How does a small protein hold on to a helical surface where oily and charged side chains sit next to one another? That was the problem posed by a crAss001_48 related protein from Serratia, or possibly one domain of it. Its site mixed leucines, valine, isoleucine and tyrosines with acidic and basic residues, which are costly to bury without a partner.

The target sequence was: MTPLTPQEPYQLRVTDERNQLAEKLQNLKGFITGPAFKSLAQYDKTLLNLQAEVMSDYLAILNKRISRFS

The starting design was a 93-residue minibinder: SEPTSATIRRRARQFLSVVRKGNASPSIAFDLLEQYIHLSYALVADEDLSEETARERNAKLDEAERELKSYDPKKISRAETIGIIDKLKEILS

A model of the two together, with the target as the first chain:
């Protein structure tokens, strides 16, 4: 698929970083709802939820940067 | 509303303090610290920092990432985890 607007190489790298992060976050959210998560120690459950929040904040920064490319 | 970079920075420091107090499974601690390093790079790039300040923070993040990656994700100790947390909290101050 050809993009509608040309992008600088740095912009493509940020977009790829965001897409990879979004995939990893979706996988983590899926794990958190699953049976292996339920068997973890409570502190590990807390940390995985914190990881999802960190990744969401990181994604928000990347999305903001991408929105400014056009 | 969407969080600002300042809000995200403050929240990251608070969460790192939570991580510091407990005893996480090594791989969970490793992955979480790696995400905080990546978030920190993104914050440096997003904030209106002087070139000198941004370069200094990126150099400290490079050192923290190199140190983290020198550890085995399955065997990182609590002391090693705390060391990286303390570096990140200083960078995010």
């Amino acid at each position: 698929m050809t993009p509608l607007t040309p992008q600088e190489p740095y912009q493509l790298r940020v977009t790829d970083e965001r897409n990879q992060l979004a995939e990893k976050l979706q996988n983590l959210k899926g794990f958190i709802t699953g049976p292996a998560f339920k068997s973890l120690a409570q502190y590990d459950k807390t940390l995985l939820n914190l990881q999802a929040e960190v990744m969401s904040d990181y994604l928000a920064i990347l999305n903001k940067r991408i929105s400014r490319f056009s | 509303s969407e969080p600002t970079s300042a809000t995200i920075r403050r929240r990251a420091r608070q969460f790192l303090s939570v991580v510091r107090k407990g005893n996480a499974s090594p791989s969970i601690a490793f992955d979480l610290l790696e995400q905080y390093i990546h978030l920190s790079y993104a914050l440096v790039a997003d904030e209106d920092l002087s070139e000198e300040t941004a370069r200094e923070r990126n150099a400290k993040l490079d050192e923290a990432e190199r140190e983290l990656k020198s550890y085995d994700p399955k065997k990182i100790s609590r002391a090693e985890t705390i060391g990286i947390i303390d570096k990140l909290k200083e960078i995010l101050s």

All the structures and binding effects that follow were predicted by computation, and none was measured.

At the outset, the binder's second helix laid I28, L32, L39 and A42 along the target from L47 to I61, and its D46 formed salt bridges with target K64 and R68. The first helix added F15 against target L50 and R11 against target D57. Each step mutated the current lead, the best design up to that point.

## Step 1: P3A, D31Y, L39F

So, the P3A, D31Y, L39F variant versus the starting design: it was predicted to bind far more weakly. In the second helix, F39 kept leucine's contacts with target V54, D57 and Y58 and added I61, which binder A42 no longer touched. Binder S25 also lost a hydrogen bond to target D44. Positions 3 and 31 hardly met the target, so the bulky ring was a plausible suspect. The starting design stayed.

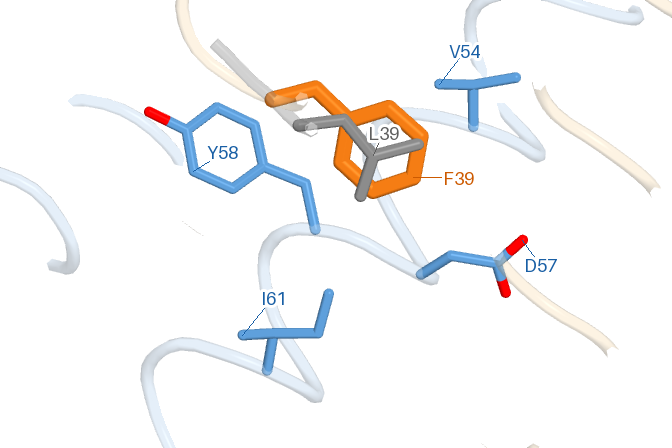
L39F beside target V54, D57, Y58 and I61, with the old side chain gray, the new one orange and target residues blue. Each close-up shows one of several predicted models, with close polar atoms joined by dashes; the text counts only contacts that most of the models share.

## Step 2: L32V, L39E, A42D

L32V, L39E and A42D, compared with the current lead, produced far looser predicted binding. The original residues had covered target L47, V54, Y58 and I61, but the variant could not be placed reliably. Perhaps two new acids were too costly on this oily surface, close to target D57. All three mutations were dropped.

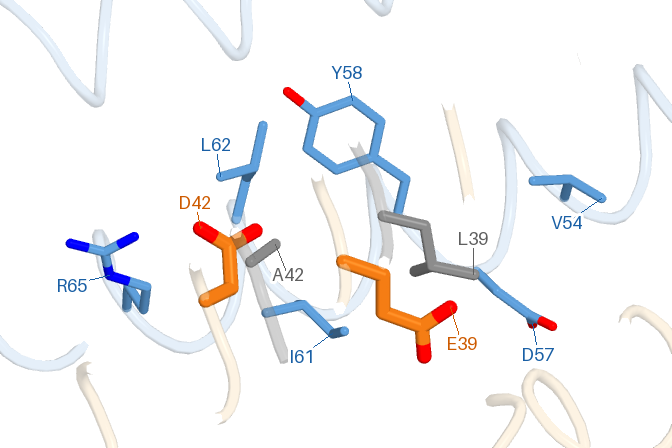
A42D and L39E, laid onto the earlier pose, near target V54, D57, Y58 and I61.

## Step 3: P3V, Q35V, H38G

Introducing P3V, Q35V and H38G increased the binder's predicted affinity. V35 kept glutamine's contacts with target Q51 and M55 and added V54, which binder F15 now reached too. G38 largely gave up histidine's contact with target Y58, and V3 had no stable partner. Better hydrophobic cover of target V54 may have helped, though no mutation was isolated. This became the current lead.

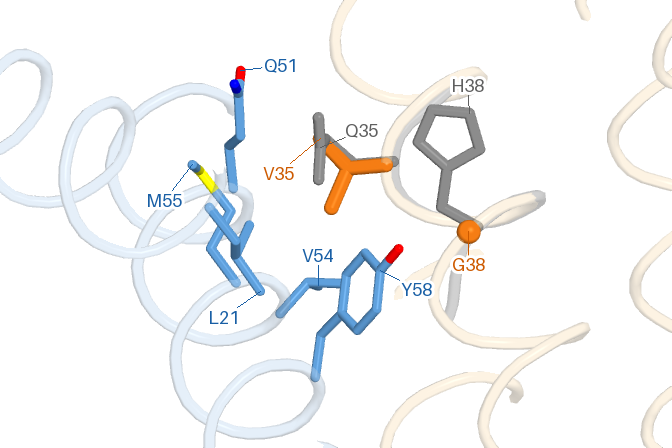
Q35V and H38G near target Q51, V54, M55 and Y58.

## Step 4: V35Y, Y36L, D46L

In the V35Y, Y36L, D46L variant, the modelled interaction was strengthened. Y35 left target V54 and spread across L21, Q51, M55 and Y58, while the smaller L36 stayed on V54. L46 gave up aspartate's salt bridges, lay against target I61, K64, R65 and R68, and made a backbone hydrogen bond to R68. Lysine and arginine have long carbon stems, which can suit a leucine. The binder's R11 also gained a salt bridge with target E53. Credit belonged to the three mutations together, and all entered the current lead.

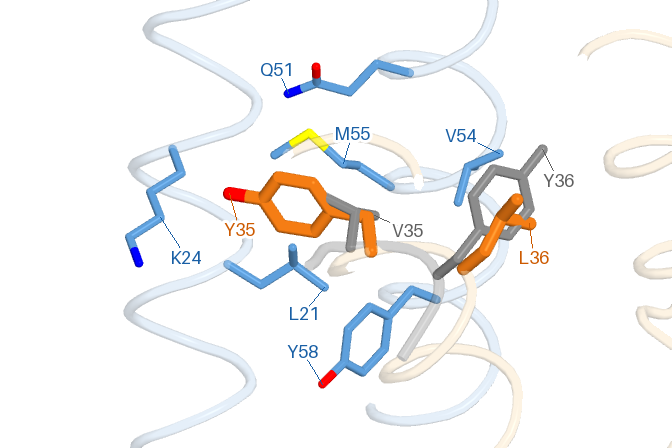
V35Y and Y36L near target L21, Q51, V54, M55 and Y58.

## Step 5: R11V, D31S, L46M

So, R11V, D31S and L46M versus the current lead: they were predicted to bind about the same. In the first helix, V11 lost the salt bridges to target E53 and D57 and rested on L50 and V54. S31 gained a hydrogen bond to target Q51, and M46 kept leucine's packing without its backbone bond. A new bridge from binder R10 to target E53 may have compensated. The lead was kept.

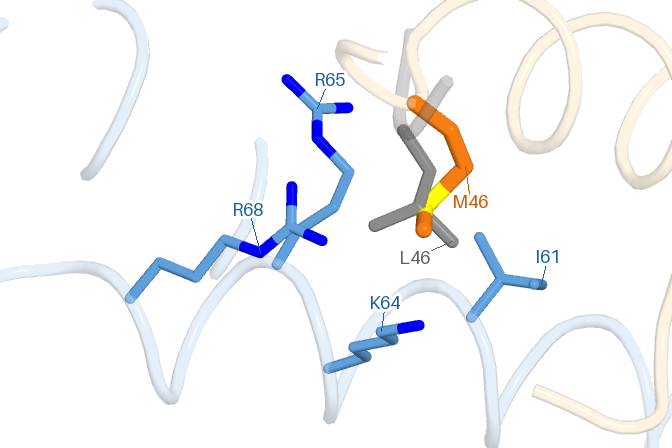
L46M beside target I61, K64, R65 and R68.

## Step 6: L32S, G38V, A45E

L32S, G38V and A45E produced far looser computed binding than the current lead. Leucine 32 had sat among target L47, L50, Q51 and V54, whereas serine only grazed L47 and Q51. V38 made little contact, and E45 lost alanine's contact with target R65. Uncovering the hydrophobic patch at position 32 seemed the likeliest cost, and the variant was discarded.

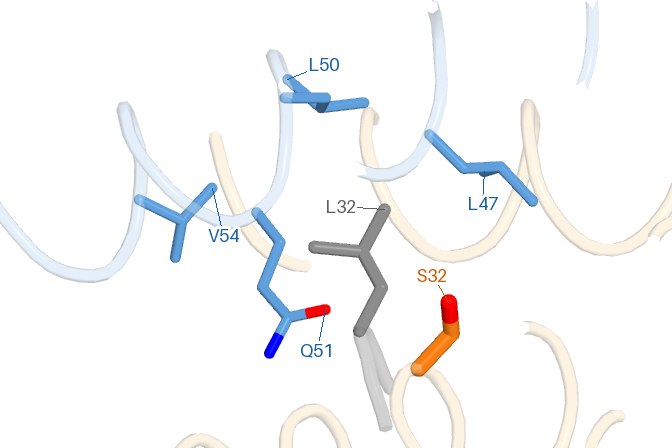
L32S among target L47, L50, Q51 and V54.

## Step 7: S25N, Y35T, L36F

Introducing S25N, Y35T and L36F left predicted affinity essentially unchanged. In the loop, N25 kept the hydrogen bond to target D44, which ran through the backbone. T35 lost tyrosine's reach to target L21 and Y58 but hydrogen-bonded to Q51 and touched V54, while F36 added target L50. Gains may have balanced losses, and the lead stood.

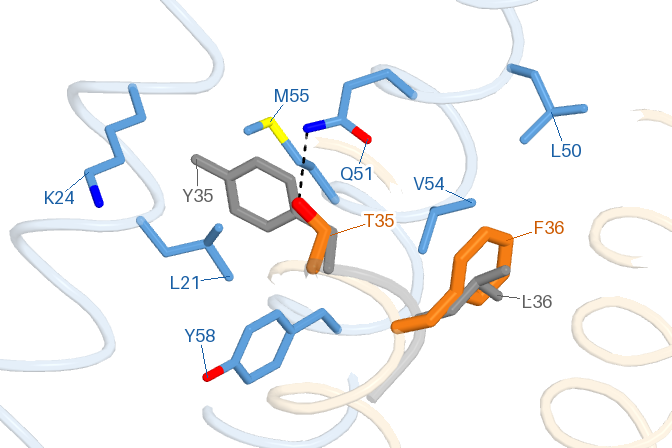
Y35T and L36F near target L21, L50, Q51, V54, M55 and Y58.

## Step 8: L36Q, G38D, L46N

In the L36Q, G38D, L46N variant, the predicted interaction was weakened. The binder shifted: Q36 left target V54 to hydrogen-bond with Q51, D38 formed a salt bridge with target K24, and N46 left target I61 and bonded to Y58 and R65. Polar groups must shed water to pair up, so these bonds probably did not repay the lost hydrophobic packing. Nothing was carried forward.

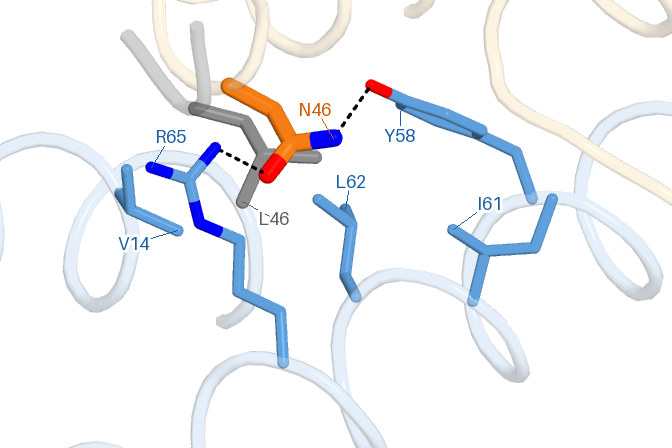
L46N, with the old binder laid onto the new pose, near target Y58, I61, L62 and R65.

## Step 9: R11Y, I28V, L43K

So, R11Y, I28V and L43K against the current lead: computed binding was about equal. Y11 replaced arginine's salt bridges with hydrogen bonds to target D57 and the backbone of E53. V28 retained target D44, L47 and L48, and K43 still lay on target I61, presumably through its carbon stem. The lead remained.

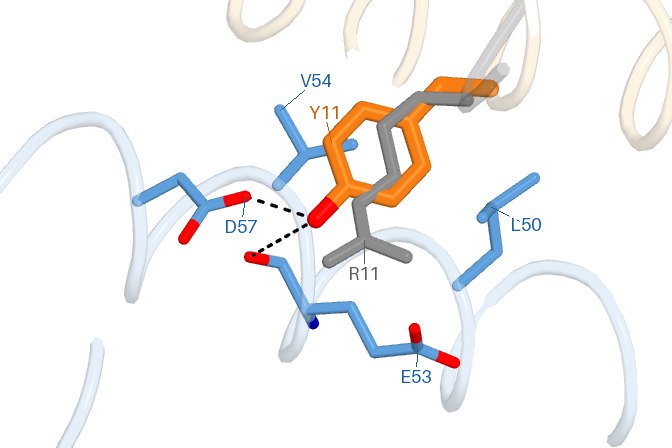
R11Y beside target L50, E53, V54 and D57.

## Step 10: V3P, G38P, Y41K

V3P, G38P and Y41K produced much looser predicted binding than the current lead. In the lead, V3 had settled on target D57 and I61, but proline only brushed D57. P38 touched target Y58, which binder Y35 lost, and position 41 had no lasting contact either way. Proline lacks the amide hydrogen a helix needs, so P38 may have distorted the second helix. These were dropped.

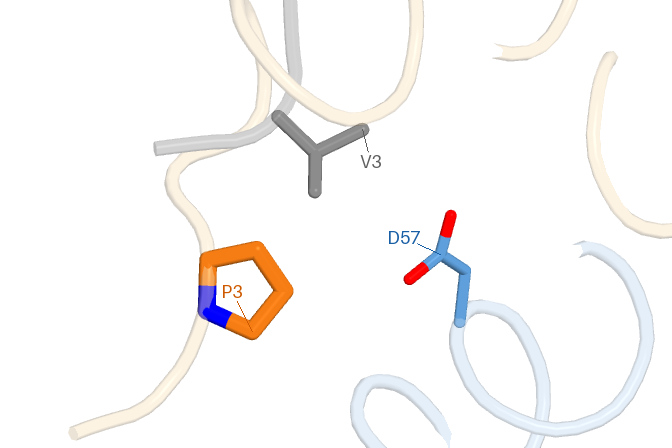
V3P near target D57, with the old binder laid onto the new pose.

## Step 11: I28N, L39F, A45S

Introducing I28N, L39F and A45S sharply decreased predicted affinity. N28 lost isoleucine's hold on target D44, L47 and L48, and the nearby bond from binder S25 to target D44 disappeared. F39 came off target V54, while S45 stayed on target R65. Either polarity at 28 or bulk at 39 could have been responsible, and the lead was retained.

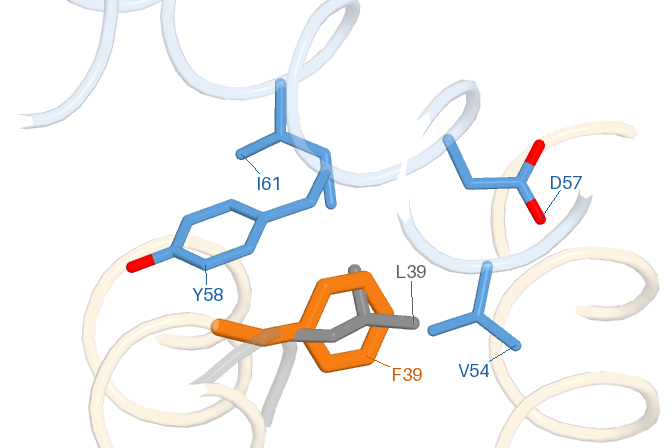
L39F beside target V54, D57, Y58 and I61.

## Step 12: V18F, A24R, L46K

In the V18F, A24R, L46K variant, the modelled interaction was roughly preserved. F18 exchanged target Y43 for L50, and R24 stayed on target L47. K46 kept only target I61, losing K64, R65 and R68, as like charges might. Those outer contacts therefore looked dispensable. The lead did not change.

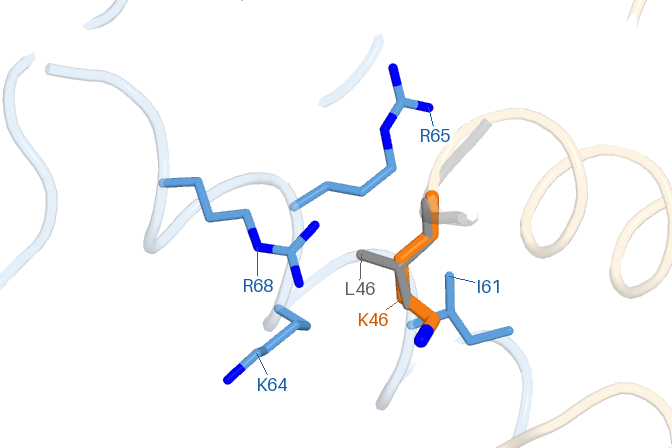
L46K beside target I61, K64, R65 and R68.

## Step 13: I28L, L39A, L46I

So, I28L, L39A and L46I versus the current lead: the prediction was a near tie. L28 lost target L47, I46 lost its packing against target K64 and R68, and A39 kept only target Y58 of leucine's partners. The contacts did not explain why this cost so little. The lead stayed in place.

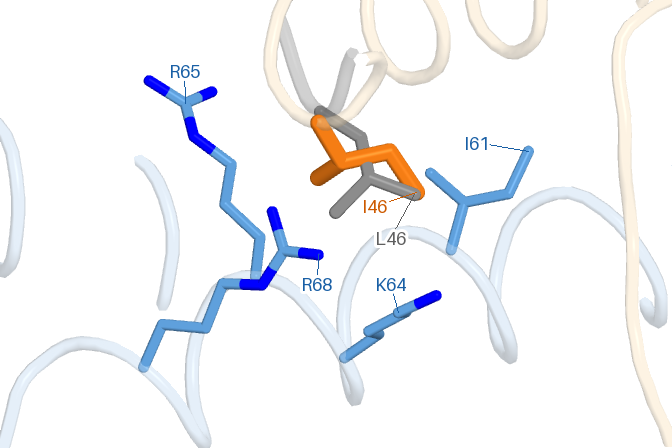
L46I beside target I61, K64, R65 and R68.

## Step 14: Y35V, L39M, R78K

Y35V, L39M and R78K produced predicted binding about equivalent to the current lead's. V35 traded target L21 and Y58 for V54, flexible M39 matched leucine's contacts, and position 78, in the fourth helix, stayed out of the interface. The tyrosine ring was apparently not essential, but the lead was kept.

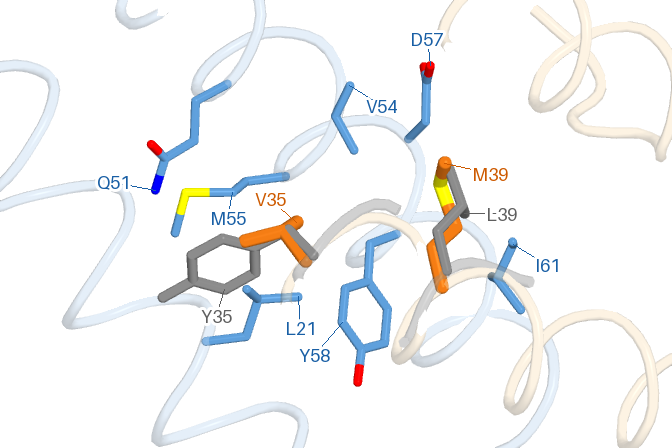
Y35V and L39M near target L21, Q51, V54, M55, Y58 and I61.

## Step 15: V3I, F15W, I28A

Introducing V3I, F15W and I28A greatly decreased computed affinity. I3 slipped off target D57 and I61, and the larger W15 left target L47 for E53, V54 and D57 while keeping L50. A28 scarcely reached the target, and binder S25 again lost its bond to target D44. Exposing target L47 from two sides may have been the problem. The variant was set aside.

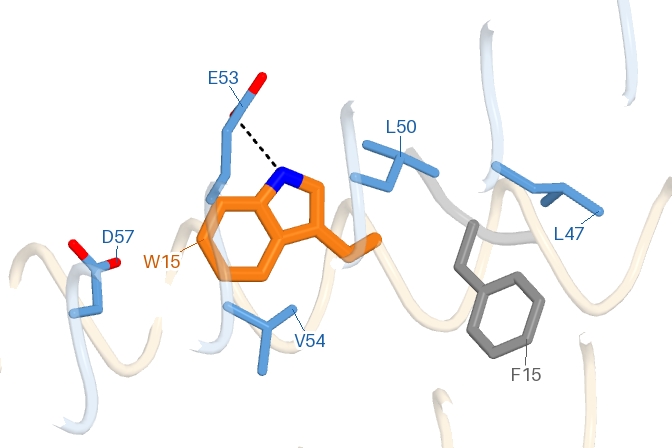
F15W beside target L47, L50, E53, V54 and D57.

## Step 16: I28F, L39I, L46V

In the I28F, L39I, L46V variant, the predicted interaction was severely weakened. F28 left target D44 and L48 and lay on L47 and Q51, and binder S25 lost its backbone bond. I39 lost target D57 and I61, and V46 made the contacts that the tolerated I46 had. That pointed toward poor shape at 28 or 39, even though both stayed hydrophobic. None was adopted.

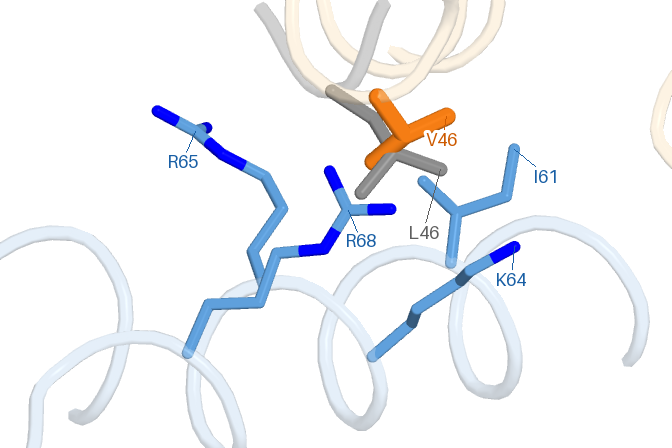
L46V beside target I61, K64, R65 and R68.

## Step 17: G38H, L39A, L46D

So, G38H, L39A and L46D versus the current lead: they were expected to bind about equally. H38 regained target Y58, A39 again touched only that residue, and D46 restored the salt bridges to target K64 and R68. Charge pairing seemed a workable alternative to leucine's packing there. The lead held.

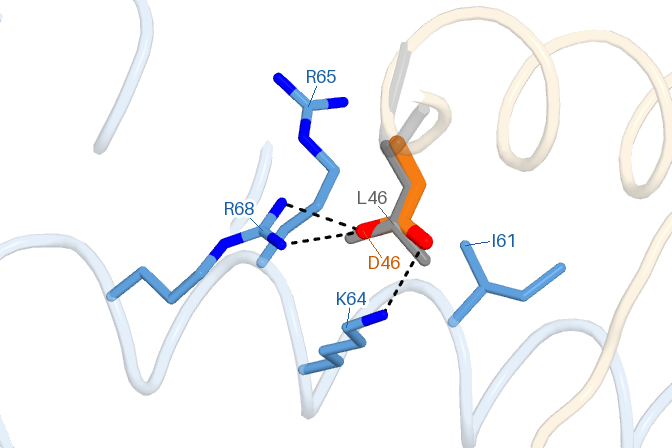
L46D beside target I61, K64, R65 and R68.

## Step 18: V3F, R11K, L43N

V3F, R11K and L43N produced much the same modelled binding as the current lead. F3 lost valine's contacts and N43 only skimmed target I61, suggesting that neither position bore much load. K11 kept the positive charge and the salt bridge to target D57, though not the one to E53. The lead was unchanged.

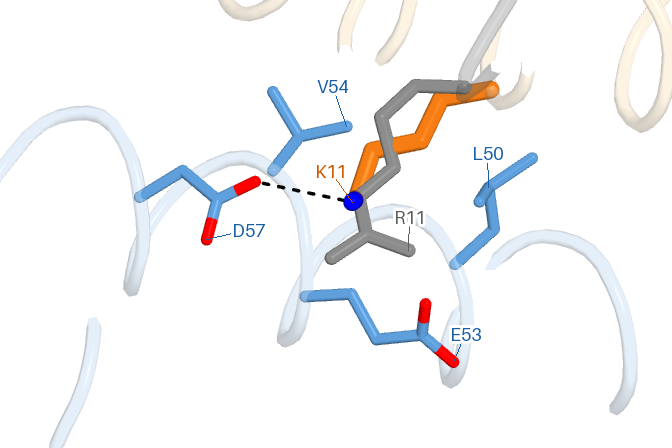
R11K beside target L50, E53, V54 and D57.

## Step 19: V3P, Y35H, G38H

Introducing V3P, Y35H and G38H steeply decreased predicted affinity. H35 kept only target M55 of tyrosine's partners, P3 largely withdrew from the target, and binder R11 lost its bridge to target E53. H38, back on target Y58, had been tolerated in step 17, so suspicion fell on the other two mutations. All were dropped.

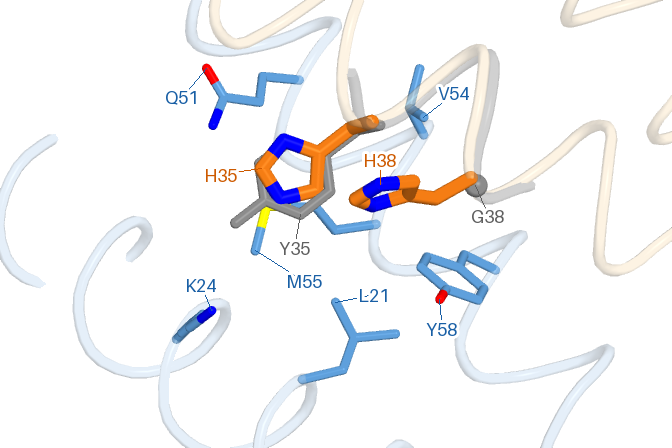
Y35H and G38H near target L21, Q51, M55 and Y58.

## The design and its lessons

The best design overall came from step 4. It carried P3V, Q35Y, Y36L, H38G and D46L, and was predicted to bind far better than the start.

Its sequence was: SEVTSATIRRRARQFLSVVRKGNASPSIAFDLLEYLIGLSYALVALEDLSEETARERNAKLDEAERELKSYDPKKISRAETIGIIDKLKEILS

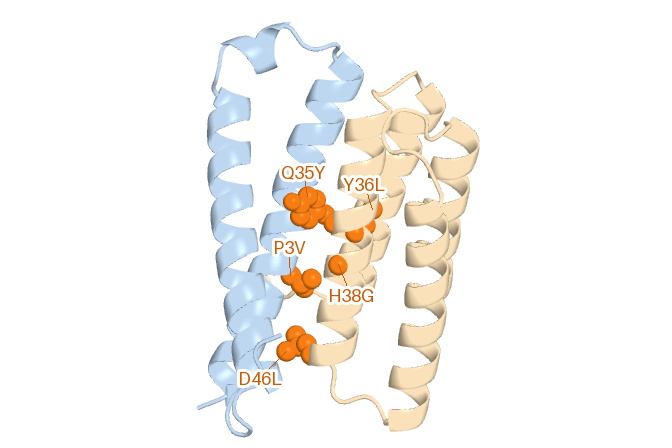
The final complex, with the target pale blue, the binder pale orange and side chains that differ from the start as orange spheres.

What did this target want? Mutations always came in threes, so each lesson was an inference. The predictions favored a hydrophobic helical face, with binder I28, L32, Y35, L36, L39 and A42 covering the target from L47 to I61. Binder F15 supported it, as did a backbone hydrogen bond from position 25 to target D44.

Within the binder, they favored a medium aliphatic side chain at 28, leucine at 32, and leucine or phenylalanine at 36. Position 35 accepted tyrosine, valine or threonine, and 39 accepted leucine, methionine or even alanine. The edges were more forgiving: 11 and 46 took either charged or hydrophobic residues, and 43 took polar ones.

The changes to avoid were those that accompanied large predicted losses: a tiny, polar or aromatic residue at 28, a smaller one at 32, phenylalanine, isoleucine or glutamate at 39, tryptophan at 15, histidine at 35, and proline at 3 or 38. Above all, the predictions favored keeping the oily center of the site covered with side chains that fit it.